Biochemist: A tryptophan on a helix, beside a stretch of beta sheet, marks this site on the bacterial endoribonuclease YbeY.

The target sequence is: MSSKAKAKAKAKAKAKAGKVLIENRQKQVRLDRVSLRRDVRNALELLGMRGRELSLLFVDDGGIRALNRDWLRRDRPTNVISFSLREGEFGGVNPGVLGDVAVSVEAASREARAAGIPFEDALFSLVLHGVLHLAGYEHEGPGNEARARIMSAVQEAVFFEIRGYRLDFAL

The starting minibinder, 66 residues long, is: DDLAASRALVESMLRRLLGLPPEDADPDDPDAADMEPPSPEELEIRMKMFAPYFKKFLEIMARKAQ

Backbone model:
């Protein structure tokens, strides 16, 4: 195989980065879709999931609470929910789709204010949290303290690589 | 509309699985522009993976119609 054919194959493999689709169902904030897609695609690559597809759904607090109540039977506040279509559930046959992440933009605003960081960084941190759940990381349940610390460490490392500073992720 | 978030989720899932762009797709979104329909074999798998979510959505709708 010639060096030109190898270069084209590398460029094609690079261009097959995972698709990050955005659904916006809130009007409170303007989303920087270009930056969100770039940052999530970079996160997927860092997690070894280049080429995987996912969707992001942005809602307000009422929307995320309704999803939590109706789909998870948890009528309480939440800030991010993941709906997994993970590989392996159907005997190894998988269409390359990770699933969906629903995020409240109002939750991101509160986190940005609490941490003293830009809204865009707080929003990405919530999105990244949901992406880690789609990747199979867990932080809840009895006996999950070690997994929660691993998830927090991975989230911090990925956030640092993409945004350039350290953010303490309390779960 | 107490169903709006659930409808948005299910519609988003279905569009993605069918290779259709999001409802409010940015015309400059390269991921939406490069979407193509899955093969019939892949579509069958995707619809099997989607079916539990759709069944759950129908159950949610039924509860709220009471």
């Amino acid at each position: 195989m010639s060096s030109k054919a190898k270069a084209k194959a590398k460029a094609k493999a690079k261009a097959k980065a995972g698709k990050v689709l955005i659904e916006n169902r809130q009007k409170q904030v303007r989303l920087d879709r270009v930056s969100l897609r770039r940052d999530v695609r970079n996160a997927l690559e860092l997690l070894g999931m280049r080429g995987r597809e996912l969707s992001l759904l942005f809602v307000d607090d009422g929307g995320i609470r309704a999803l939590n109540r109706d789909w998870l039977r948890r009528d309480r506040p939440t800030n991010v929910i993941s709906f997994s279509l993970r590989e392996g559930e159907f005997g190894g046959v998988n269409p390359g789709v990770l699933g969906d992440v629903a995020v409240s933009v109002e939750a991101a605003s509160r986190e940005a204010r609490a941490a003293g960081i830009p809204f865009e960084d707080a929003l990405f941190s919530l999105v990244l949290h949901g992406v880690l759940h789609l990747a199979g990381y867990e932080h809840e349940g009895p006996g999950n303290e070690a997994r929660a610390r691993i998830m927090s460490a991975v989230q911090e490392a990925v956030f640092f690589e993409i945004r350039g500073y350290r953010l303490d992720f309390a779960l | 509309d107490d169903l709006a978030a659930s409808r948005a989720l299910v519609e988003s899932m279905l569009r993605r699985l069918l290779g259709l762009p999001p409802e409010d797709a940015d015309p400059d979104d390269p991921d939406a522009a490069d979407m193509e329909p899955p093969s019939p074999e892949e579509l069958e798998i995707r619809m099997k993976m989607f079916a539990p979510y759709f069944k759950k959505f129908l159950e949610i709708m039924a509860r709220k119609a009471q």

Structural biologist: Every structure here is predicted, and effects on binding are computed from those models, not measured. The binder's first and third helices meet at that tryptophan, target Trp71, while an acidic stretch between them follows the sheet edge toward target Arg33, Arg37 and Arg41. Each mutant is compared with the best so far, the working design.

Biochemist: Does binding get worse or better with Pro30Glu?

Structural biologist: Most likely neither, by the predictions. Binder Pro30, in the second helix, only grazes target Arg37, and glutamate finds no lasting partner. Binder Glu11 and Arg15 also lose salt bridges. The starting design stays.

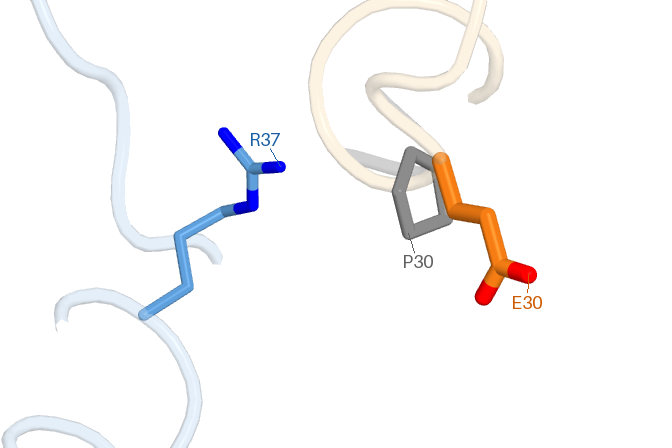
Pro30Glu beside target Arg37, with the old side chain gray, the new one orange and target residues blue. Here and below, any dashes link polar atoms that lie close in one sampled model; only those that persist from model to model count as bonds in the text.

Biochemist: If Tyr53Phe were made, would binding suffer?

Structural biologist: No, it is predicted to hold steady. In the third helix, either ring rests against target Trp71, Phe83 and Leu85. Removing the hydroxyl costs a hydrogen bond to the backbone of target Ser84, which suggests the ring matters more than that bond. Tyrosine stays.

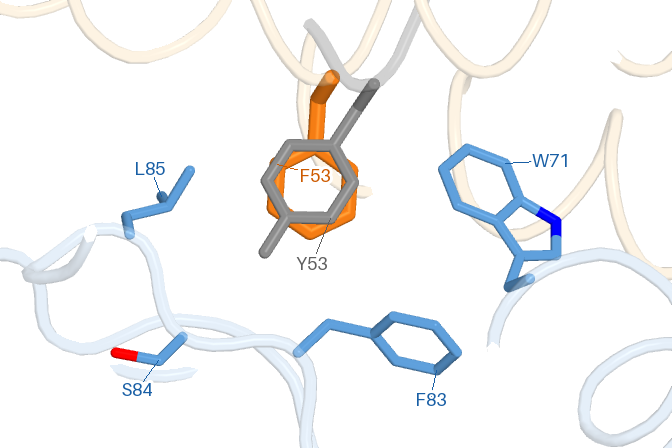
Tyr53Phe with target Trp71, Phe83, Ser84 and Leu85.

Biochemist: Does Val10Ala/Phe50Tyr gain or lose affinity?

Structural biologist: It gains predicted affinity and becomes the working design. In the first helix, alanine gives up valine's contact with target Trp71. In the third, tyrosine settles against target Leu85, where phenylalanine has no stable contact. Binder Ser12 gains a hydrogen bond to target Asp100 as binder Arg16 loses its salt bridge there. Neither substitution can take the credit alone.

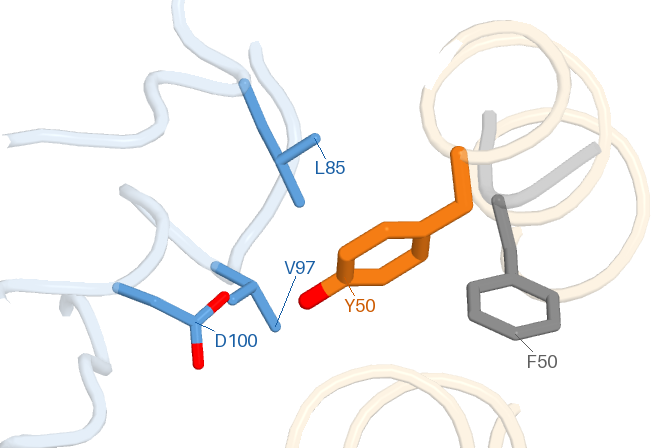
Phe50Tyr with target Leu85, Val97 and Asp100.

Biochemist: Does Asp24Gly show enhanced affinity over the working design?

Structural biologist: No, predicted affinity is greatly diminished. Binder Asp24, in a loop, forms a salt bridge with target Arg33 and a hydrogen bond to the backbone of target Asn24. The mutant has no reliable placement on the target. Glycine removes the side chain behind both links and may also loosen the loop.

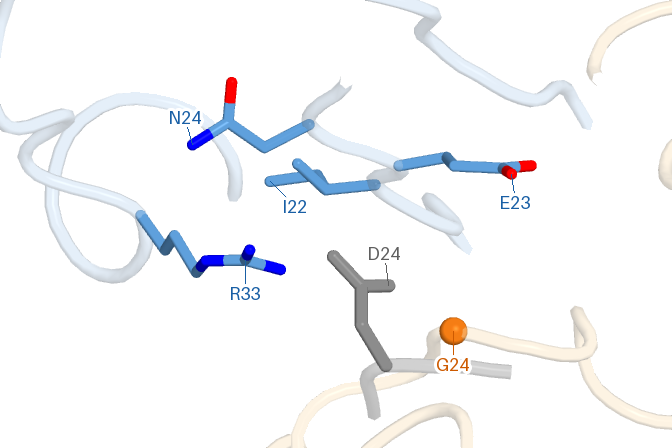
Asp24Gly with target Ile22, Glu23, Asn24 and Arg33.

Biochemist: Is binding worse or better with Asp2Pro/Ala5Leu?

Structural biologist: Much worse, the models suggest. Near the binder's amino terminus, proline forfeits aspartate's salt bridge to target Arg69. Binder Ala5 fits against target Gly63 and Leu67, and leucine reaches target Arg25 and Val59 as well, while binder Glu11 loses its salt bridge to that arginine. Crowding, lost charge or both could be responsible.

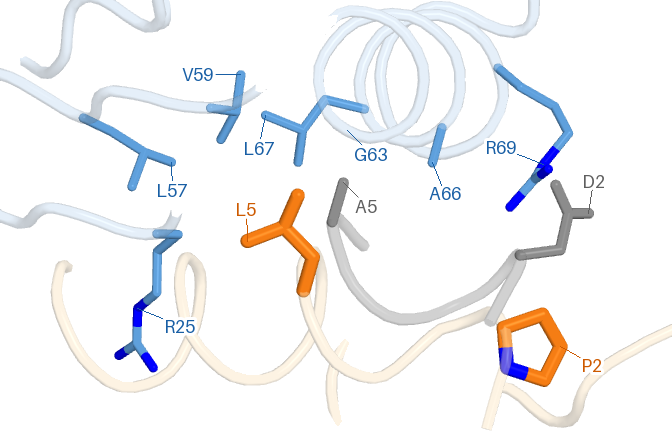
Asp2Pro/Ala5Leu with target Arg25, Val59, Gly63, Leu67 and Arg69.

Biochemist: Would binding suffer with Lys56Tyr?

Structural biologist: Yes, it is predicted to suffer badly. Both side chains lean on target Trp71 from the third helix, and tyrosine even removes a positive charge near target Arg73. The contacts don't explain this loss.

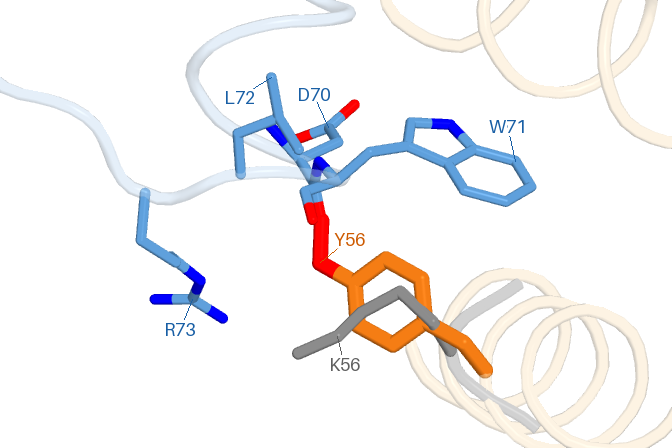
Lys56Tyr with target Asp70, Trp71, Leu72 and Arg73.

Biochemist: Explain whether Asp24Asn/Ile60Phe gains or loses affinity.

Structural biologist: It loses a great deal of predicted affinity, and its bound position becomes uncertain. Asparagine lacks the charge that pairs binder Asp24 with target Arg33. Phenylalanine may be too bulky where binder Ile60, in the third helix, meets target Asp70 and Trp71. The charge explanation agrees with Asp24Gly, but these two substitutions cannot be separated.

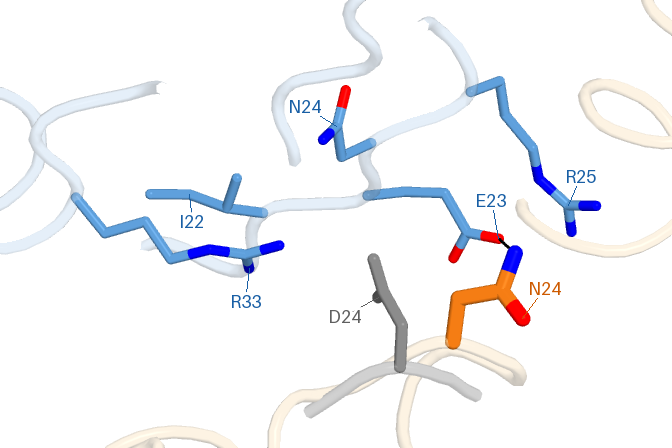
Asp24Asn with target Glu23, Asn24, Arg25 and Arg33.

Biochemist: Is affinity enhanced with Arg63Val?

Structural biologist: No, computed affinity drops sharply. Binder Arg63, late in the third helix, pairs with target Asp70, and the mutant gives no dependable complex. Valine cannot make that salt bridge and is a poorer helix former, so either may contribute.

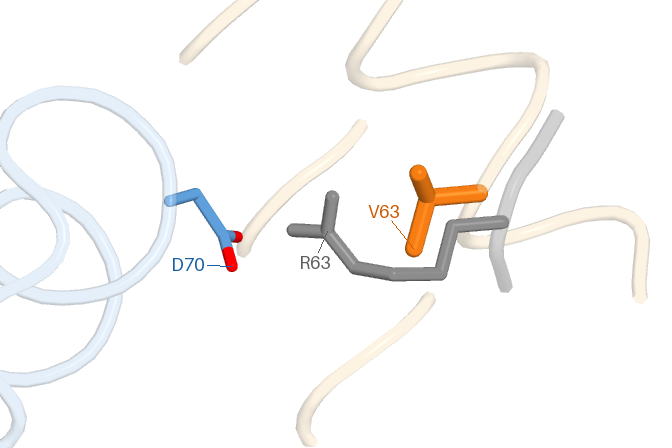
Arg63Val beside target Asp70.

Biochemist: Does Leu9Tyr make binding worse or better?

Structural biologist: Far worse, by prediction. Binder Leu9 points from the first helix into a pocket of target Leu57, Leu67, Trp71 and Phe83, with Asp100 alongside. With tyrosine, no convincing arrangement emerges. Perhaps its rigid ring and terminal hydroxyl fit this mostly nonpolar space poorly.

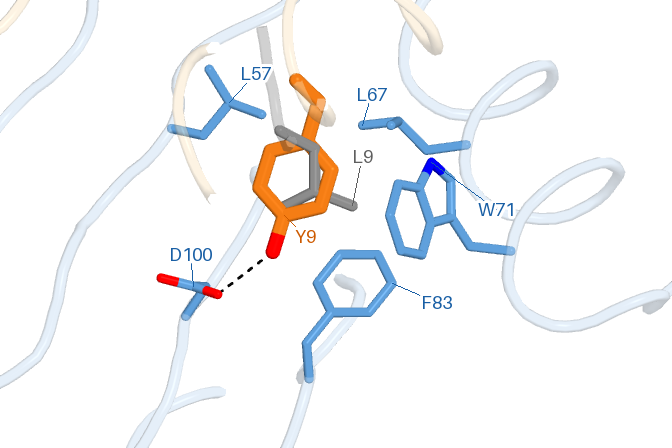
Leu9Tyr among target Leu57, Leu67, Trp71, Phe83 and Asp100.

Biochemist: If Tyr50Trp were made, would binding suffer?

Structural biologist: No, it is expected to hold steady. The larger ring keeps target Leu85 and adds target Val97, but binder Ser12 loses its hydrogen bond to target Asp100, among other shifts. Gains and losses may cancel, and tyrosine stays.

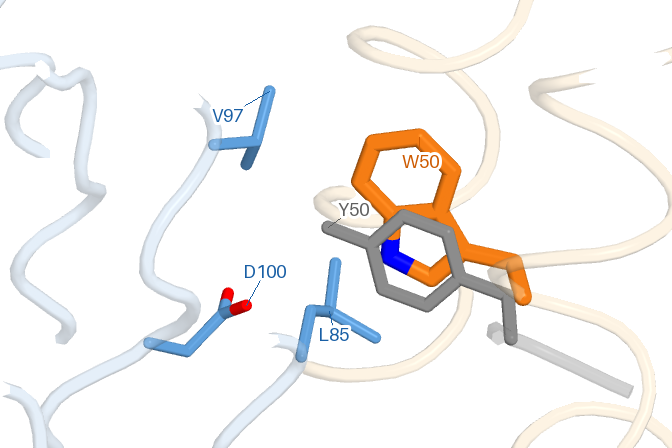
Tyr50Trp with target Leu85, Val97 and Asp100.

Biochemist: Does Pro22Leu/Ile45Met gain or lose affinity?

Structural biologist: It loses heavily in the predictions. Binder Pro22 lays its loop against target Leu21 and Ile22, while binder Ile45, in the third helix, touches target Val93 and Pro95. The mutant cannot be placed with confidence. Losing proline's rigidity is one plausible cause, but the methionine could also be responsible.

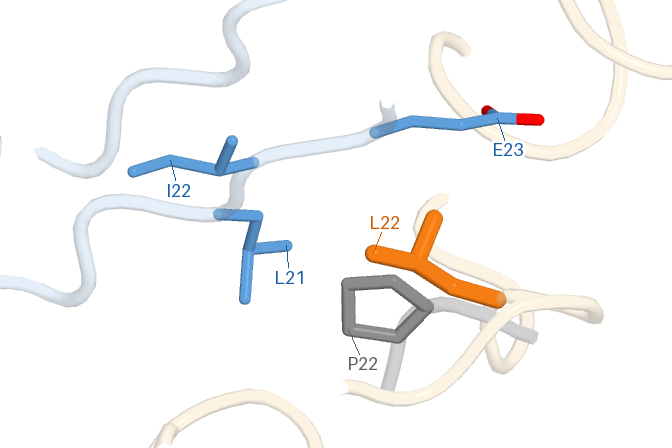
Pro22Leu with target Leu21, Ile22 and Glu23.

Biochemist: Does Lys48Thr/Tyr53Leu show enhanced affinity?

Structural biologist: No, modelled affinity is diminished. In the third helix, threonine contacts target Phe90, which lysine only brushes. Leucine keeps target Trp71 but loses target Phe83, Leu85 and the Ser84 hydrogen bond. Since phenylalanine is tolerated there, I suspect the missing ring, though the pair does not isolate it.

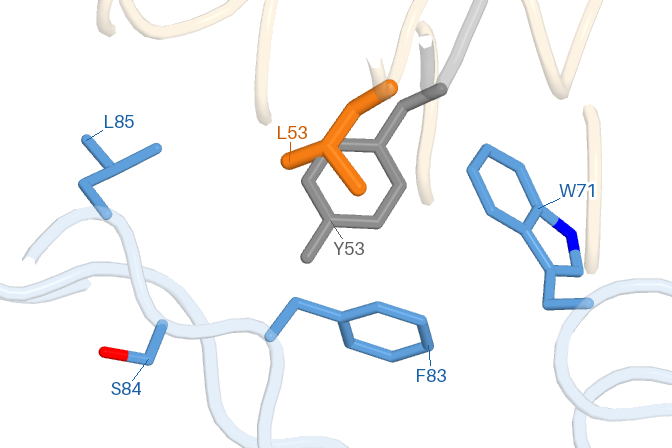
Tyr53Leu with target Trp71, Phe83, Ser84 and Leu85.

Biochemist: Is binding worse or better with Ser6Lys?

Structural biologist: Much worse, according to the models. Binder Ser6, in the first helix, nestles against target Trp71 and hydrogen-bonds to it. The mutant has no trustworthy bound structure, probably because a long, charged chain cannot reproduce that close fit.

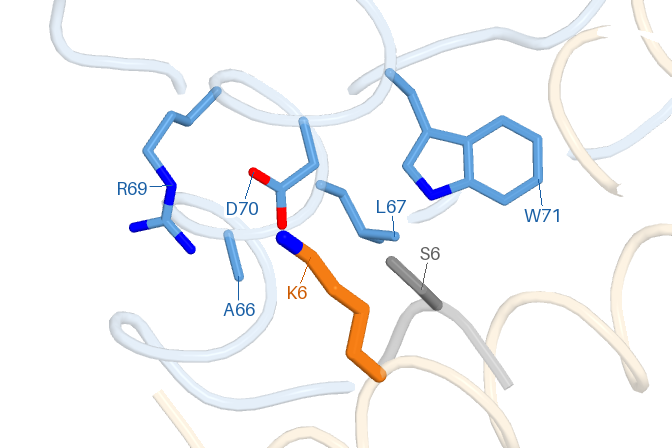
Ser6Lys overlaid on the working design's pose, near target Leu67, Asp70 and Trp71.

Biochemist: Would Lys64Ala make binding suffer?

Structural biologist: Yes, a severe loss is predicted. Binder Lys64, near the end of the third helix, forms a salt bridge with target Asp70, despite lying near target Arg69. With alanine the docking is uncertain, suggesting that the attraction outweighs the repulsion.

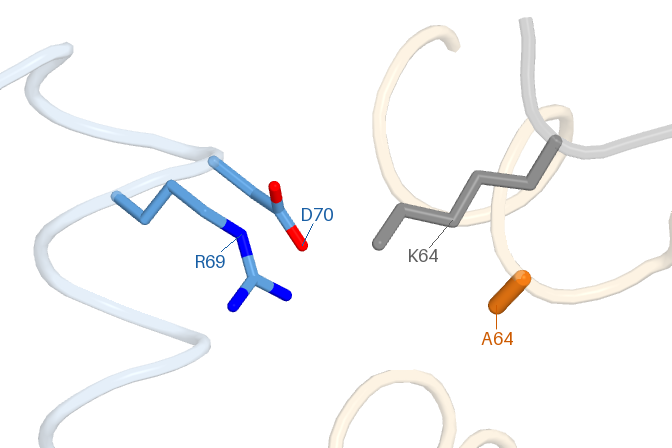
Lys64Ala overlaid on the working design's pose, near target Arg69 and Asp70.

Biochemist: Explain whether Asp2Ser gains or loses affinity.

Structural biologist: Neither; predicted affinity is conserved, and aspartate stays. Binder Asp2 pairs with target Arg69 but also sits near the negative target Asp70. Serine only skims those two and target Ala66, so it may shed an attraction and a repulsion together.

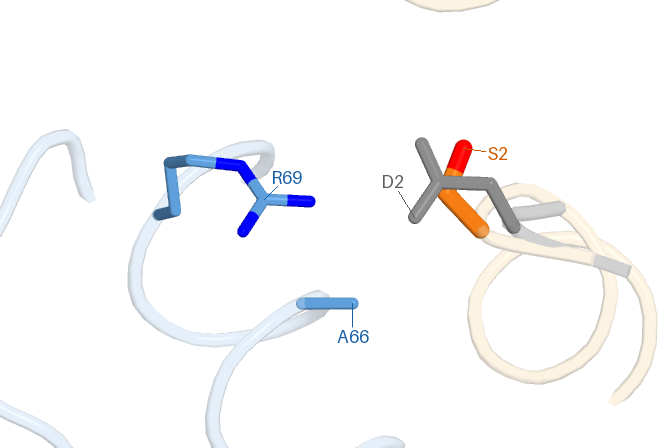
Asp2Ser with target Ala66 and Arg69.

Biochemist: Is affinity enhanced with Leu9Asp/Glu36Pro?

Structural biologist: No, it is predicted to fall steeply, with no well-defined complex. Aspartate would put a charge in the nonpolar pocket that binder Leu9 fills, next to target Asp100. That seems the likelier cause, although proline could distort the loop at binder Glu36, which has no regular target contact.

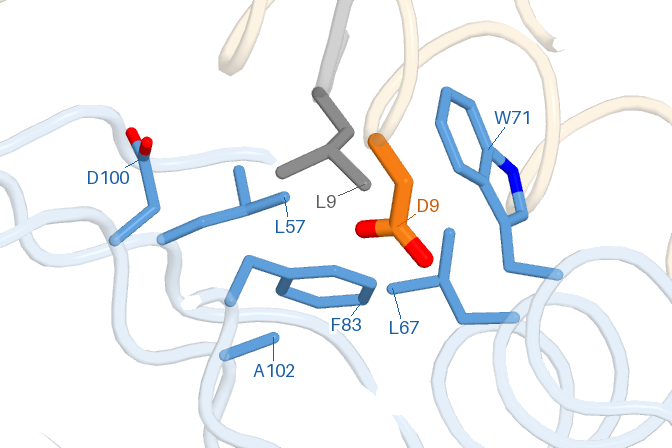
Leu9Asp overlaid on the working design's pose, among target Leu57, Leu67, Trp71, Phe83 and Asp100.

Biochemist: Does binding get worse or better with Leu18Met?

Structural biologist: Better, by prediction, so this becomes the working design. Neither side chain at this first-helix position holds a target contact, and binder Arg16 loses contacts with target Glu53 and Leu54. The interface offers no clear reason for the gain.

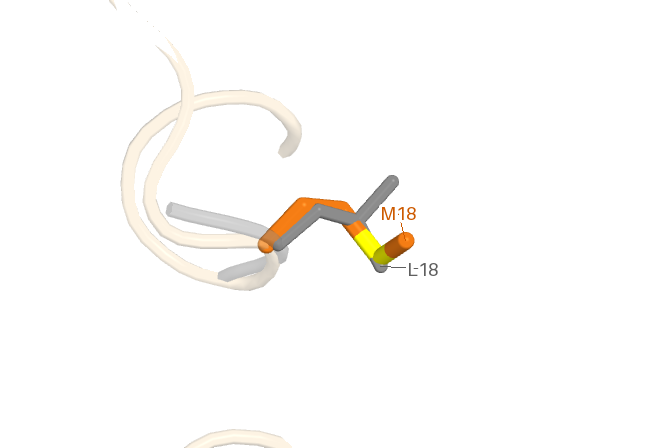
Leu18Met, with no target residue near enough to draw.

Biochemist: If Leu9Trp were made, would binding suffer?

Structural biologist: Yes, it is expected to suffer. Tryptophan keeps leucine's contacts with target Leu57, Trp71 and Phe83 and adds a hydrogen bond to target Asp100, but loses target Leu67. Binder Ala8 also parts from target Leu57. The pocket appears to admit a large ring while suiting leucine's shape better.

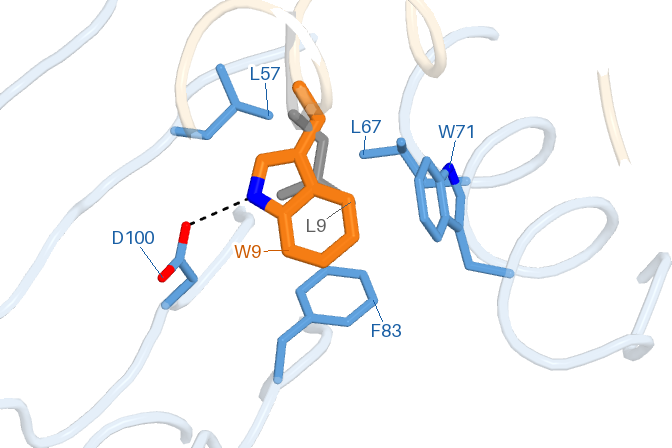
Leu9Trp among target Leu57, Leu67, Trp71, Phe83 and Asp100.

Biochemist: Does Pro30Glu gain or lose affinity in the present working design?

Structural biologist: It gains predicted affinity and is kept. Again proline's light touch on target Arg37 gives way to no lasting contact. Elsewhere, binder Ser12 gains a hydrogen bond to target Ser55, binder Met13 meets target Asp100, and binder Tyr53 presses against target Ser84. The benefit looks indirect, and the earlier neutral result suggests it depends on the surrounding sequence.

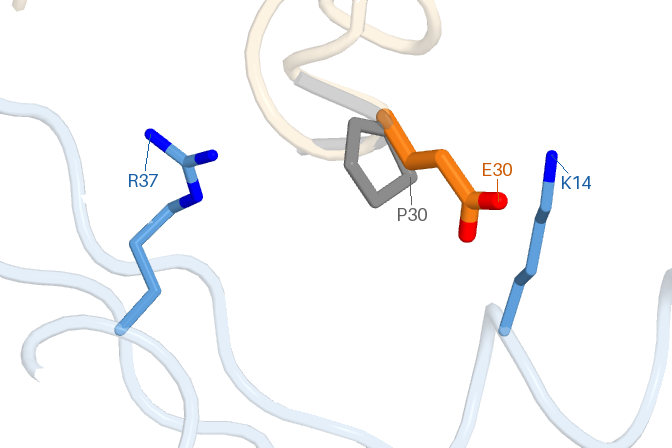
Pro30Glu with target Lys14 and Arg37.

Biochemist: Which design is best overall?

Structural biologist: The one carrying Val10Ala/Leu18Met/Pro30Glu/Phe50Tyr. Its predicted binding is far better than at the start, and its interface is modelled with confidence.

Its sequence is: DDLAASRALAESMLRRLMGLPPEDADPDDEDAADMEPPSPEELEIRMKMYAPYFKKFLEIMARKAQ

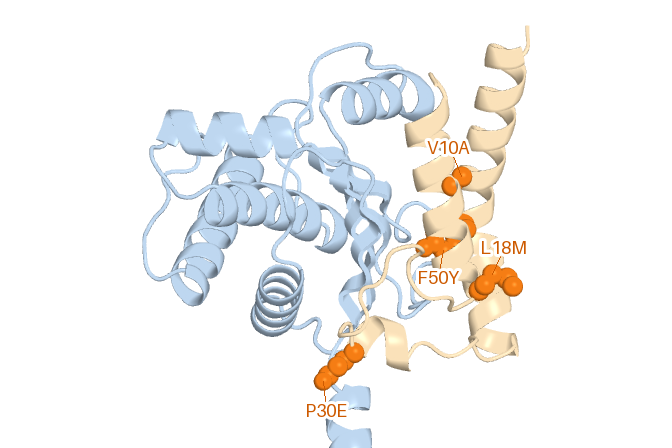
The whole final complex, target pale blue and binder pale orange, with side chains that differ from the start as orange spheres.

Biochemist: So what does this target want from a binder?

Structural biologist: The predictions favor a close fit around target Trp71 and Phe83. On the binder, that means leucine at 9, a small hydrogen-bonding serine at 6, an aromatic ring at 53 and lysine over tyrosine at 56. They also favor complementary charges, with binder Asp24 facing target Arg33, and binder Arg63 and Lys64 beside target Asp70. Tyrosine or tryptophan at binder position 50 suits target Leu85, at least with alanine at 10. Binder Met18 and Glu30 seem to help indirectly, and position 2 tolerates serine.

The models argue against large rings at binder position 9, lysine at 6 and removing those charged partners. From paired substitutions, and so less surely, they also discourage a charge at 9, extra bulk at 5 or 60, and replacing binder Pro22 or Ile45.